Designing a nanobody against a Vibrio oxidoreductase

How can one small binding surface accommodate hydrophobic side chains, polar groups and charges lying close together? That is the problem posed by this site on a Vibrio oxidoreductase of the Gfo/Idh/MocA family. Burying nonpolar surface can favor binding, but burying a polar group without a partner carries a cost. The structures here are models, so every effect on binding is computed rather than measured.

Target sequence, possibly one domain of the protein: MIKWGVIGPGRIAHNFARGISVTKDAVIHAVASRNKQRAQQFADEYRIATVYGDYQALTQDHDIDIIYIATPHAFHYEQA

Starting nanobody: EVQLVESGGGLVQAGGSLRLSCVASGITIDNELLAWYRQPPGNERDWVATIIGDITLYADSVKGRFTVSRDNAKNTLYLQMNSLEPEDTATYYCWDLEGDIWGQGTLVTVSS

In silico complex, binder last:
Amino acid sequence: MIKWGVIGPGRIAHNFARGISVTKDAVIHAVASRNKQRAQQFADEYRIATVYGDYQALTQDHDIDIIYIATPHAFHYEQA
Amino acid sequence: EVQLVESGGGLVQAGGSLRLSCVASGITIDNELLAWYRQPPGNERDWVATIIGDITLYADSVKGRFTVSRDNAKNTLYLQMNSLEPEDTATYYCWDLEGDIWGQGTLVTVSS
Repeated sequence: MIKWGVIGPGRIAHNFARGISVTKDAVIHAVASRNKQRAQQFADEYRIATVYGDYQALTQDHDIDIIYIATPHAFHYEQA
Repeated sequence: EVQLVESGGGLVQAGGSLRLSCVASGITIDNELLAWYRQPPGNERDWVATIIGDITLYADSVKGRFTVSRDNAKNTLYLQMNSLEPEDTATYYCWDLEGDIWGQGTLVTVSS
């Protein structure tokens, strides 16, 4: 089971989350935004267990295998 | 209001170095995801580097040559560019994730 962290819960992140929801061996474990209310709304929609208001807290979460950074042009995704 | 202002660009010979600066106002950069992008002449804007907390990430084409850092006291993001090649010629932009705010850019020209 690959556990994802998501940074930047916007339109790009929603597309990613929908893709993960049909993937059997992956789950979104955590989401982070400087706007914690927006991160919480995203987490509620996709049933994500952990919400961070601080990007550094997400990057230090040892339960995350890979971080999706929802920036322009999806090729900017990197594993933490 | 949030503003990002890049500076430090210029003409440099291949193999040379430059340090770009991005001064932020309206936000404090210590809890932000910030990135450098570049737009080569006649081409689309490409990702260069990202800084998140204590993590730095680089495009393969610049890895080992470029270093991103920040100075929280000066509210400034830096891009140290070493071993510059003509292919690094571009306008360099800094970008803030949460605000989706771009600076106006600073031109770097690398001559052979």

Residues are numbered sequentially along each chain, without an antibody numbering scheme. At the start, the binder's CDR1 sets E32 against target R34 and L33 against target Y55. In CDR2, I52 meets target I7, Y55 and I69, while I55 meets target T59. In CDR3, L97 lies against target G8 and Y55, and E98 reaches target S33, R34, R38 and Y55. All mutations are in the binder, each variant being built on and compared with the best design so far.

1. Our calculations indicate that N31→L, D54→N and L97→H together disfavor complex formation. The model cannot place this variant reliably, so there are no new contacts to read. Binder N31 and D54 only graze the target beforehand, whereas L97 rests against target G8 and Y55. A polar histidine may suit that spot poorly, but the mutations cannot be separated.

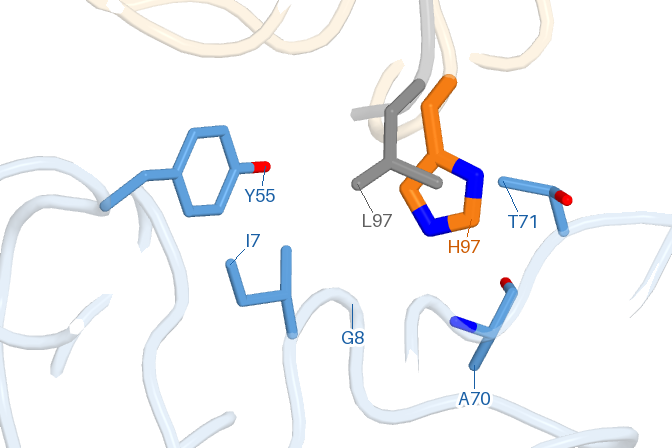
L97→H near target G8, Y55 and T71, with the old side chain gray, the new one orange and target residues blue. Only one of the repeated predictions is pictured each time, with dashes for its possible hydrogen bonds; the description keeps to bonds found in a majority of the models.

2. Honestly, the E32→Q mutant looks like a wash in the predictions. The salt bridge to target R34 becomes a hydrogen bond, and binder D96 picks up a salt bridge to the same arginine, which may compensate. The starting design stays.

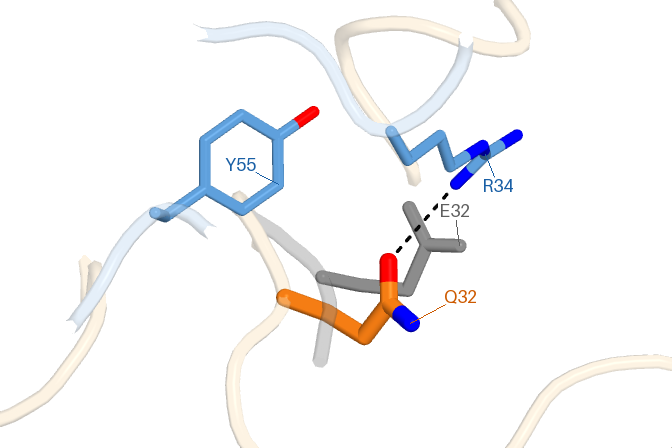
E32→Q beside target R34 and Y55.

3. What G53→R, D54→F and L97→I are predicted to do to binding is leave it about as it is. The pose shifts: binder F54 leans on target Q56, R53 finds no lasting partner, and I97 gives up leucine's contacts and merely brushes target A70. Binder D100 gains a salt bridge to target R11, but packing against target I69 and T59 is lost. Gains and losses may cancel, and nothing is kept.

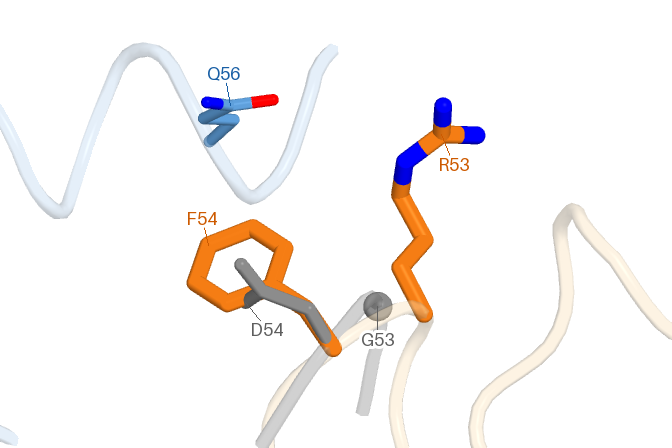
G53→R and D54→F near target Q56, with the old binder laid onto the new pose.

4. The modelled complex with the binder bearing E32→Q, L97→F and E98→D is likely tighter than with the starting design. Binder F97 lays its ring against target G8 and T71. The shorter D98 loses its reach to target S33 and R38 but still touches R34 and hydrogen-bonds to Y55. Binder Q32 gives up the salt bridge, while N31 gains contacts with target R34, D54 and Y55. E32→Q alone was neutral, so the CDR3 mutations probably matter, though neither is isolated. All three carry forward.

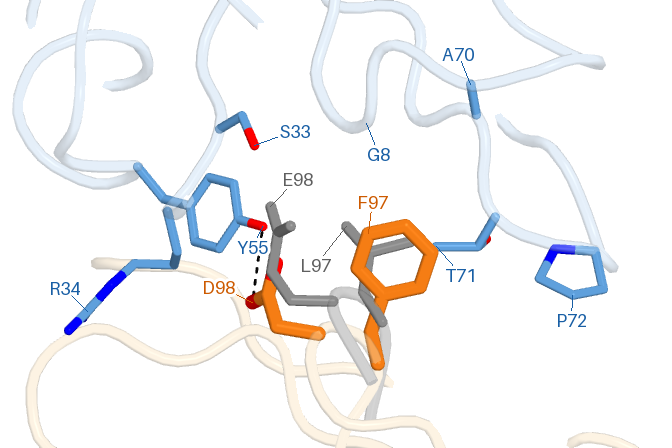
L97→F and E98→D among target G8, R34, Y55 and T71.

5. Our calculations indicate that L33→Y with L57→F disfavors complex formation. Binder Y33 adds target I7 and I69 to leucine's partners, Y55 and T71, and binder F57 adds target I69 to F75. Meanwhile, binder N31 loses the contacts it has just gained. The extra bulk may displace CDR1, and the pair is dropped.

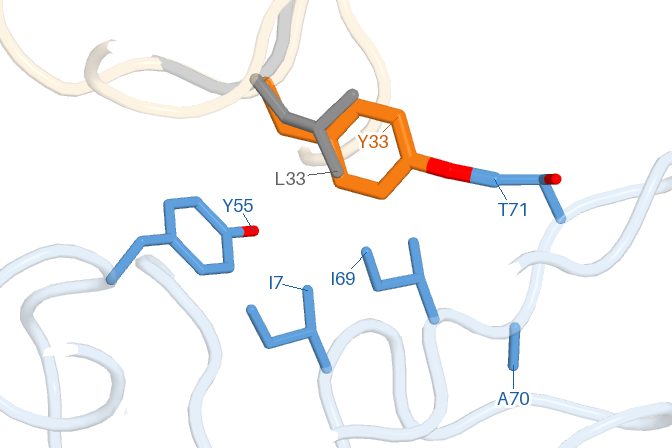
L33→Y among target I7, Y55, I69 and T71.

6. The G53→L mutant looks like a wash by calculation. Glycine hardly reaches target Q56, whereas leucine meets both Q56 and Y55. However, the pose shifts and binder Y37 loses its hold on target H73, perhaps offsetting the added packing. Glycine stays.

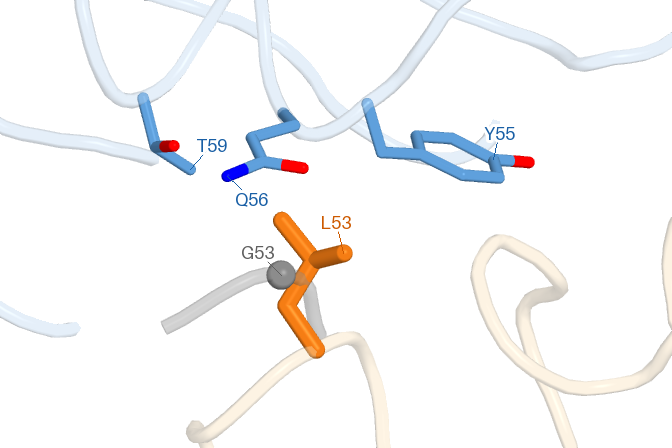
G53→L beside target Y55, Q56 and T59.

7. N31→L is expected to leave binding much as it is. Asparagine hydrogen-bonds to target D54 and to the backbone of target Y55 and Q56. Leucine gives these up, keeps the contact with target R34 and bonds to it through its own backbone. The exchange appears even and is not adopted.

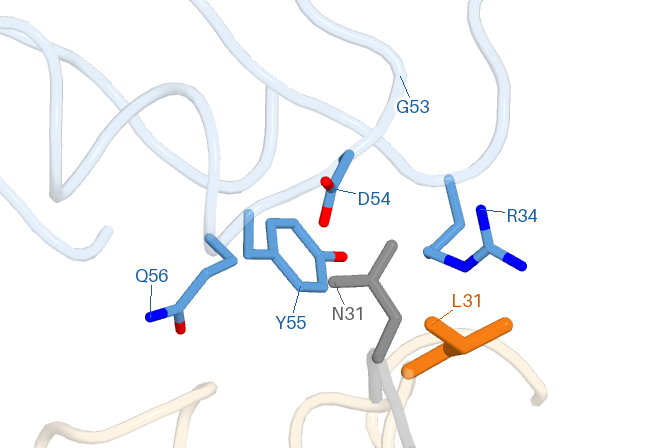
N31→L near target R34, D54, Y55 and Q56.

8. With L33→Q, the predicted complex is likely far looser than with the best design so far. Leucine sits against target Y55 and T71, but with glutamine no dependable pose emerges. The side chains are similar in size, suggesting that the trouble is a polar amide in a hydrophobic spot. Leucine stays.

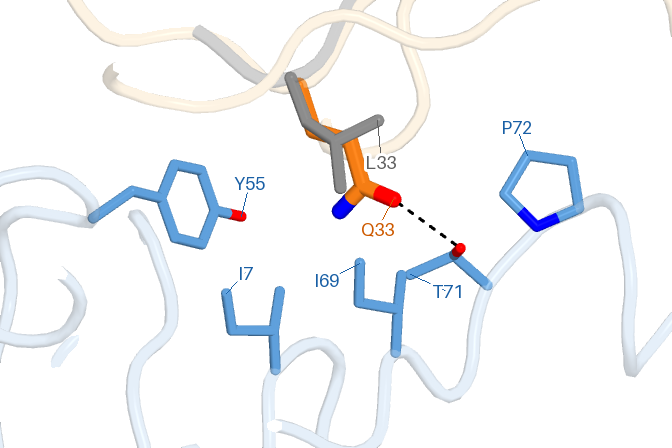
L33→Q among target I7, Y55, I69 and T71.

9. The calculations indicate that G53→K disfavors complex formation. Unlike glycine, lysine lies along target Q56 and hydrogen-bonds to it. But binder N31 loses packing against target R34 and D54, and binder Y37 loses its bond to target H73. A long, charged side chain may cost more than its new bond repays, and it is discarded.

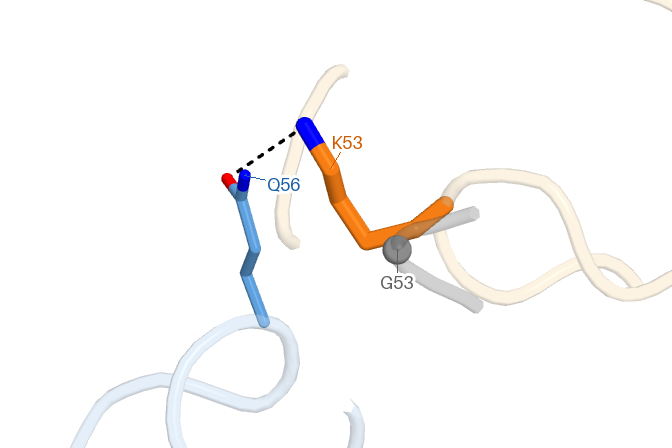
G53→K beside target Q56.

10. Honestly, the G53→A mutant looks like an improvement in the model. Its methyl group turns a glancing contact with target Q56 into real packing, and binder Q32 gains a hydrogen bond to target R34, although N31 slips off that arginine. Given the leucine and lysine results, a small side chain seems to fit best, and alanine may also stiffen the loop. It carries forward.

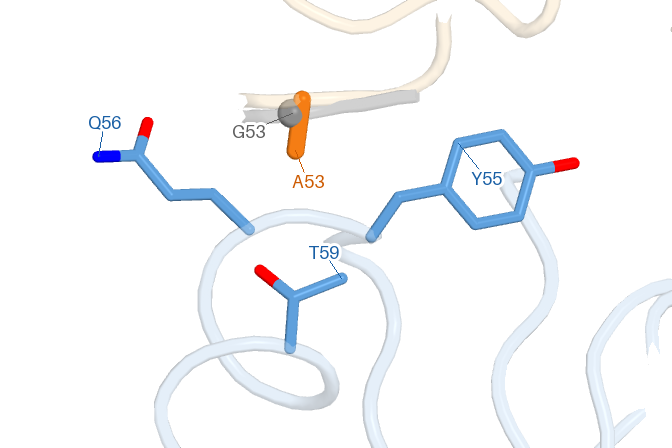
G53→A beside target Y55, Q56 and T59.

11. What G99→N does to predicted binding is leave it essentially unchanged. Neither residue holds a persistent contact with the target, which probably explains the indifference. Glycine is retained.

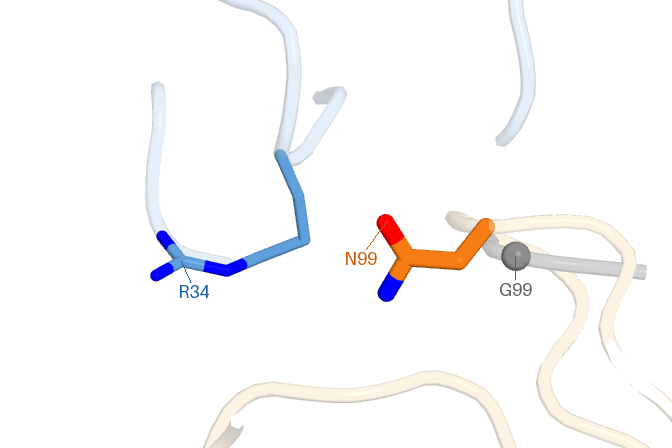
G99→N, with target R34 drawn.

12. The computed complex with I55→T is likely looser than with the best design so far. Isoleucine spans target T59 and Y77, while the smaller, more polar threonine reaches only Y77. Binder Q32 also loses its bond to target R34. The larger hydrophobic surface appears useful, so isoleucine stays.

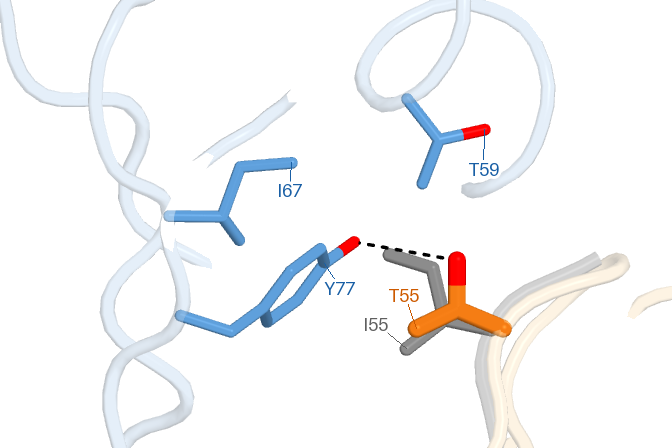
I55→T near target T59, I67 and Y77.

13. Our calculations indicate that D98→W strongly disfavors complex formation. Aspartate fits against target R34 and hydrogen-bonds to target Y55, whereas the tryptophan variant has no trustworthy placement. Lost charge, lost bonding and added bulk could each contribute. Aspartate stays.

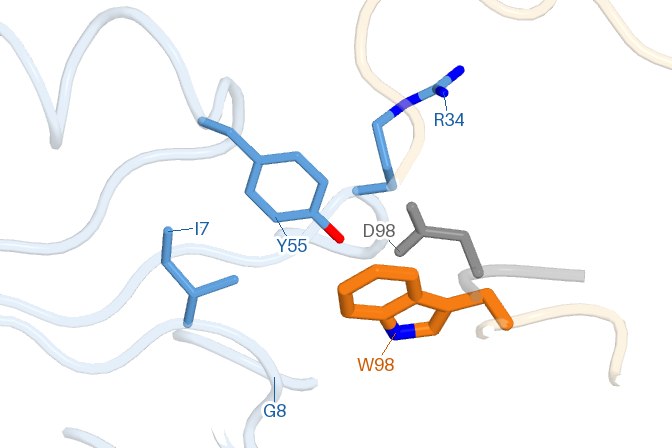
D98→W near target G8, R34 and Y55.

14. The N31→L mutant, now built on the design containing A53, looks like a predicted improvement. Leucine again trades bonds to target D54 and Y55 for packing and a backbone hydrogen bond at target R34. This time the asparagine it replaces has already lost its contacts with target R34 and Q56, so there may be less to give up than in variant 7. A mutation's value depends on its surroundings, and L31 is kept.

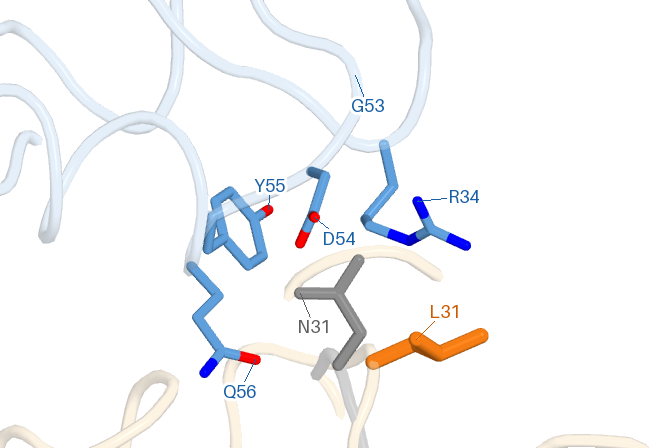
N31→L in the A53 design, near target R34, D54 and Y55.

15. What D98→M is expected to do to binding is weaken it greatly. Aspartate's contacts with target R34 and Y55 give way to an unresolved pose. Methionine is slimmer and more flexible than tryptophan, so the shared outcome points toward loss of the carboxylate more than bulk alone. Aspartate stays again.

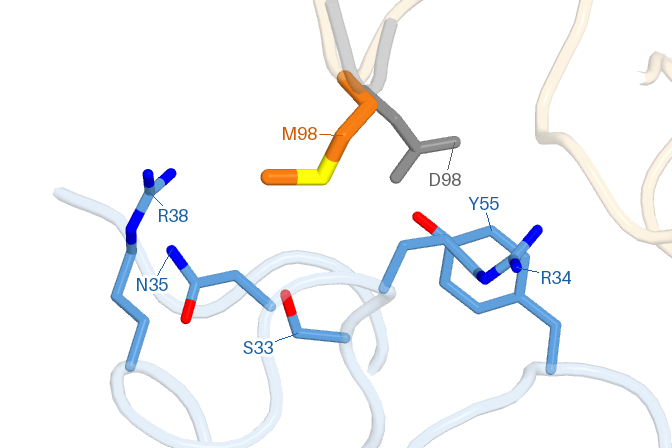
D98→M near target R34, R38 and Y55.

16. The modelled complex bearing D30→E and I52→V is likely tighter than with the best design so far. Binder position 30 makes no stable target contact before or after. Valine keeps isoleucine's contacts with target I7 and Y55 but loses I69. These contacts do not explain the gain, and neither mutation can take the credit alone. Both carry forward.

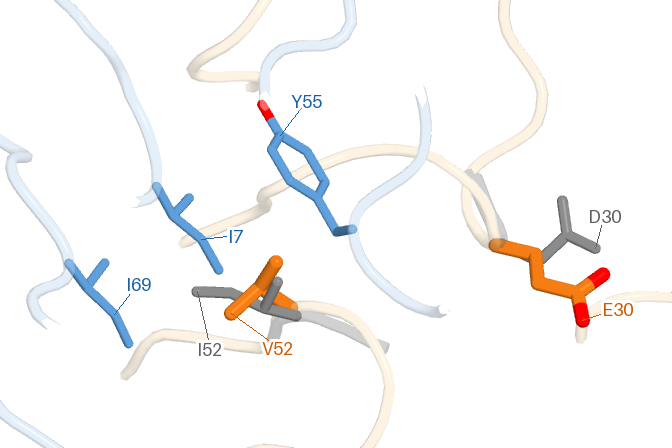
D30→E and I52→V, with target I7, Y55 and I69 drawn.

17. Our calculations indicate that Q32→R disfavors complex formation. Glutamine's hydrogen bond to target R34 is replaced by a close approach of positive charges, and binder L31 loses its backbone bond to that residue. Repulsion is the natural inference, since both glutamate and glutamine are tolerated here. Glutamine stays.

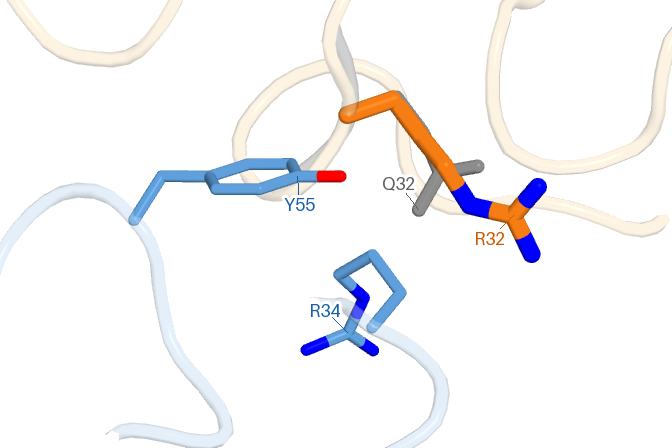
Q32→R beside target R34 and Y55.

18. Honestly, the mutant with L33→E, L57→K and F97→I looks like a large step backward in the predictions. The original residues cover target Y55, T71, F75 and G8, but the variant cannot be positioned with any certainty. Charges at formerly hydrophobic contacts are plausible culprits, and E33 echoes the glutamine result, though no single cause is isolated. None is kept.

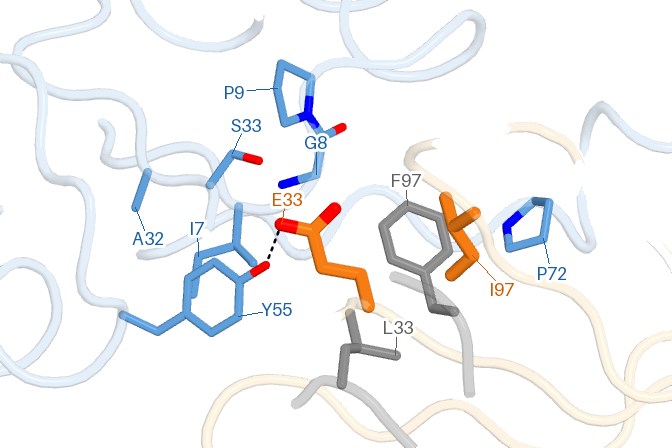
L33→E and F97→I near target I7, G8, Y55 and P72.

19. L33→Y on its own is predicted to weaken binding. Tyrosine keeps target Y55, trades T71 for I7, G8, I69 and A70, and hydrogen-bonds to the A70 backbone. Yet binder L31 loses its bond to target R34, W47 leaves target H73, and I55 leaves target T59. As in variant 5, the larger ring seems to gain local contacts at its neighbors' expense. Leucine stays.

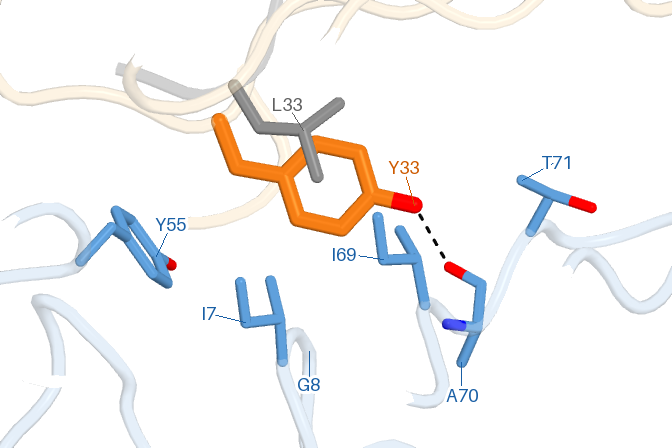
L33→Y among target I7, G8, Y55, I69 and A70.

The best design overall is variant 16, which carries D30→E, N31→L, E32→Q, I52→V, G53→A, L97→F and E98→D. It is predicted to bind far better than the start, and its interface is modelled with confidence.

Final nanobody: EVQLVESGGGLVQAGGSLRLSCVASGITIELQLLAWYRQPPGNERDWVATIVADITLYADSVKGRFTVSRDNAKNTLYLQMNSLEPEDTATYYCWDFDGDIWGQGTLVTVSS

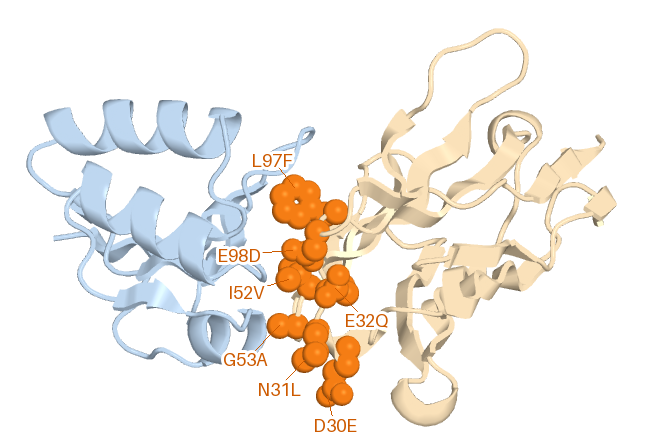
The whole final complex, with the target pale blue, the binder pale orange and side chains that differ from the start as orange spheres.

The predictions favor an interface centered on target Y55 and R34. Around Y55, they favor leucine at binder position 33, alanine at 53 and a compact hydrophobic residue at 52, where valine arrived alongside another mutation. Around R34, they favor leucine at binder position 31 in the final setting, glutamine at 32 and an acidic residue at 98, where aspartate also bonds to target Y55.

Hydrophobic contacts complete the modelled site: binder I55 against target T59 and Y77, F97 against target G8 and T71, W95 against target P72, and W47 and L57 against target F75. Of these, only I55 is tested by a lone mutation, and it is preferred over threonine.

The predictions argue against polar or bulky aromatic replacements at binder position 33, hydrophobic replacements at 98, arginine at 32 and lysine at 53. Throughout, they tend to favor side chains that fit without dislodging their neighbors over those that simply touch more of the target.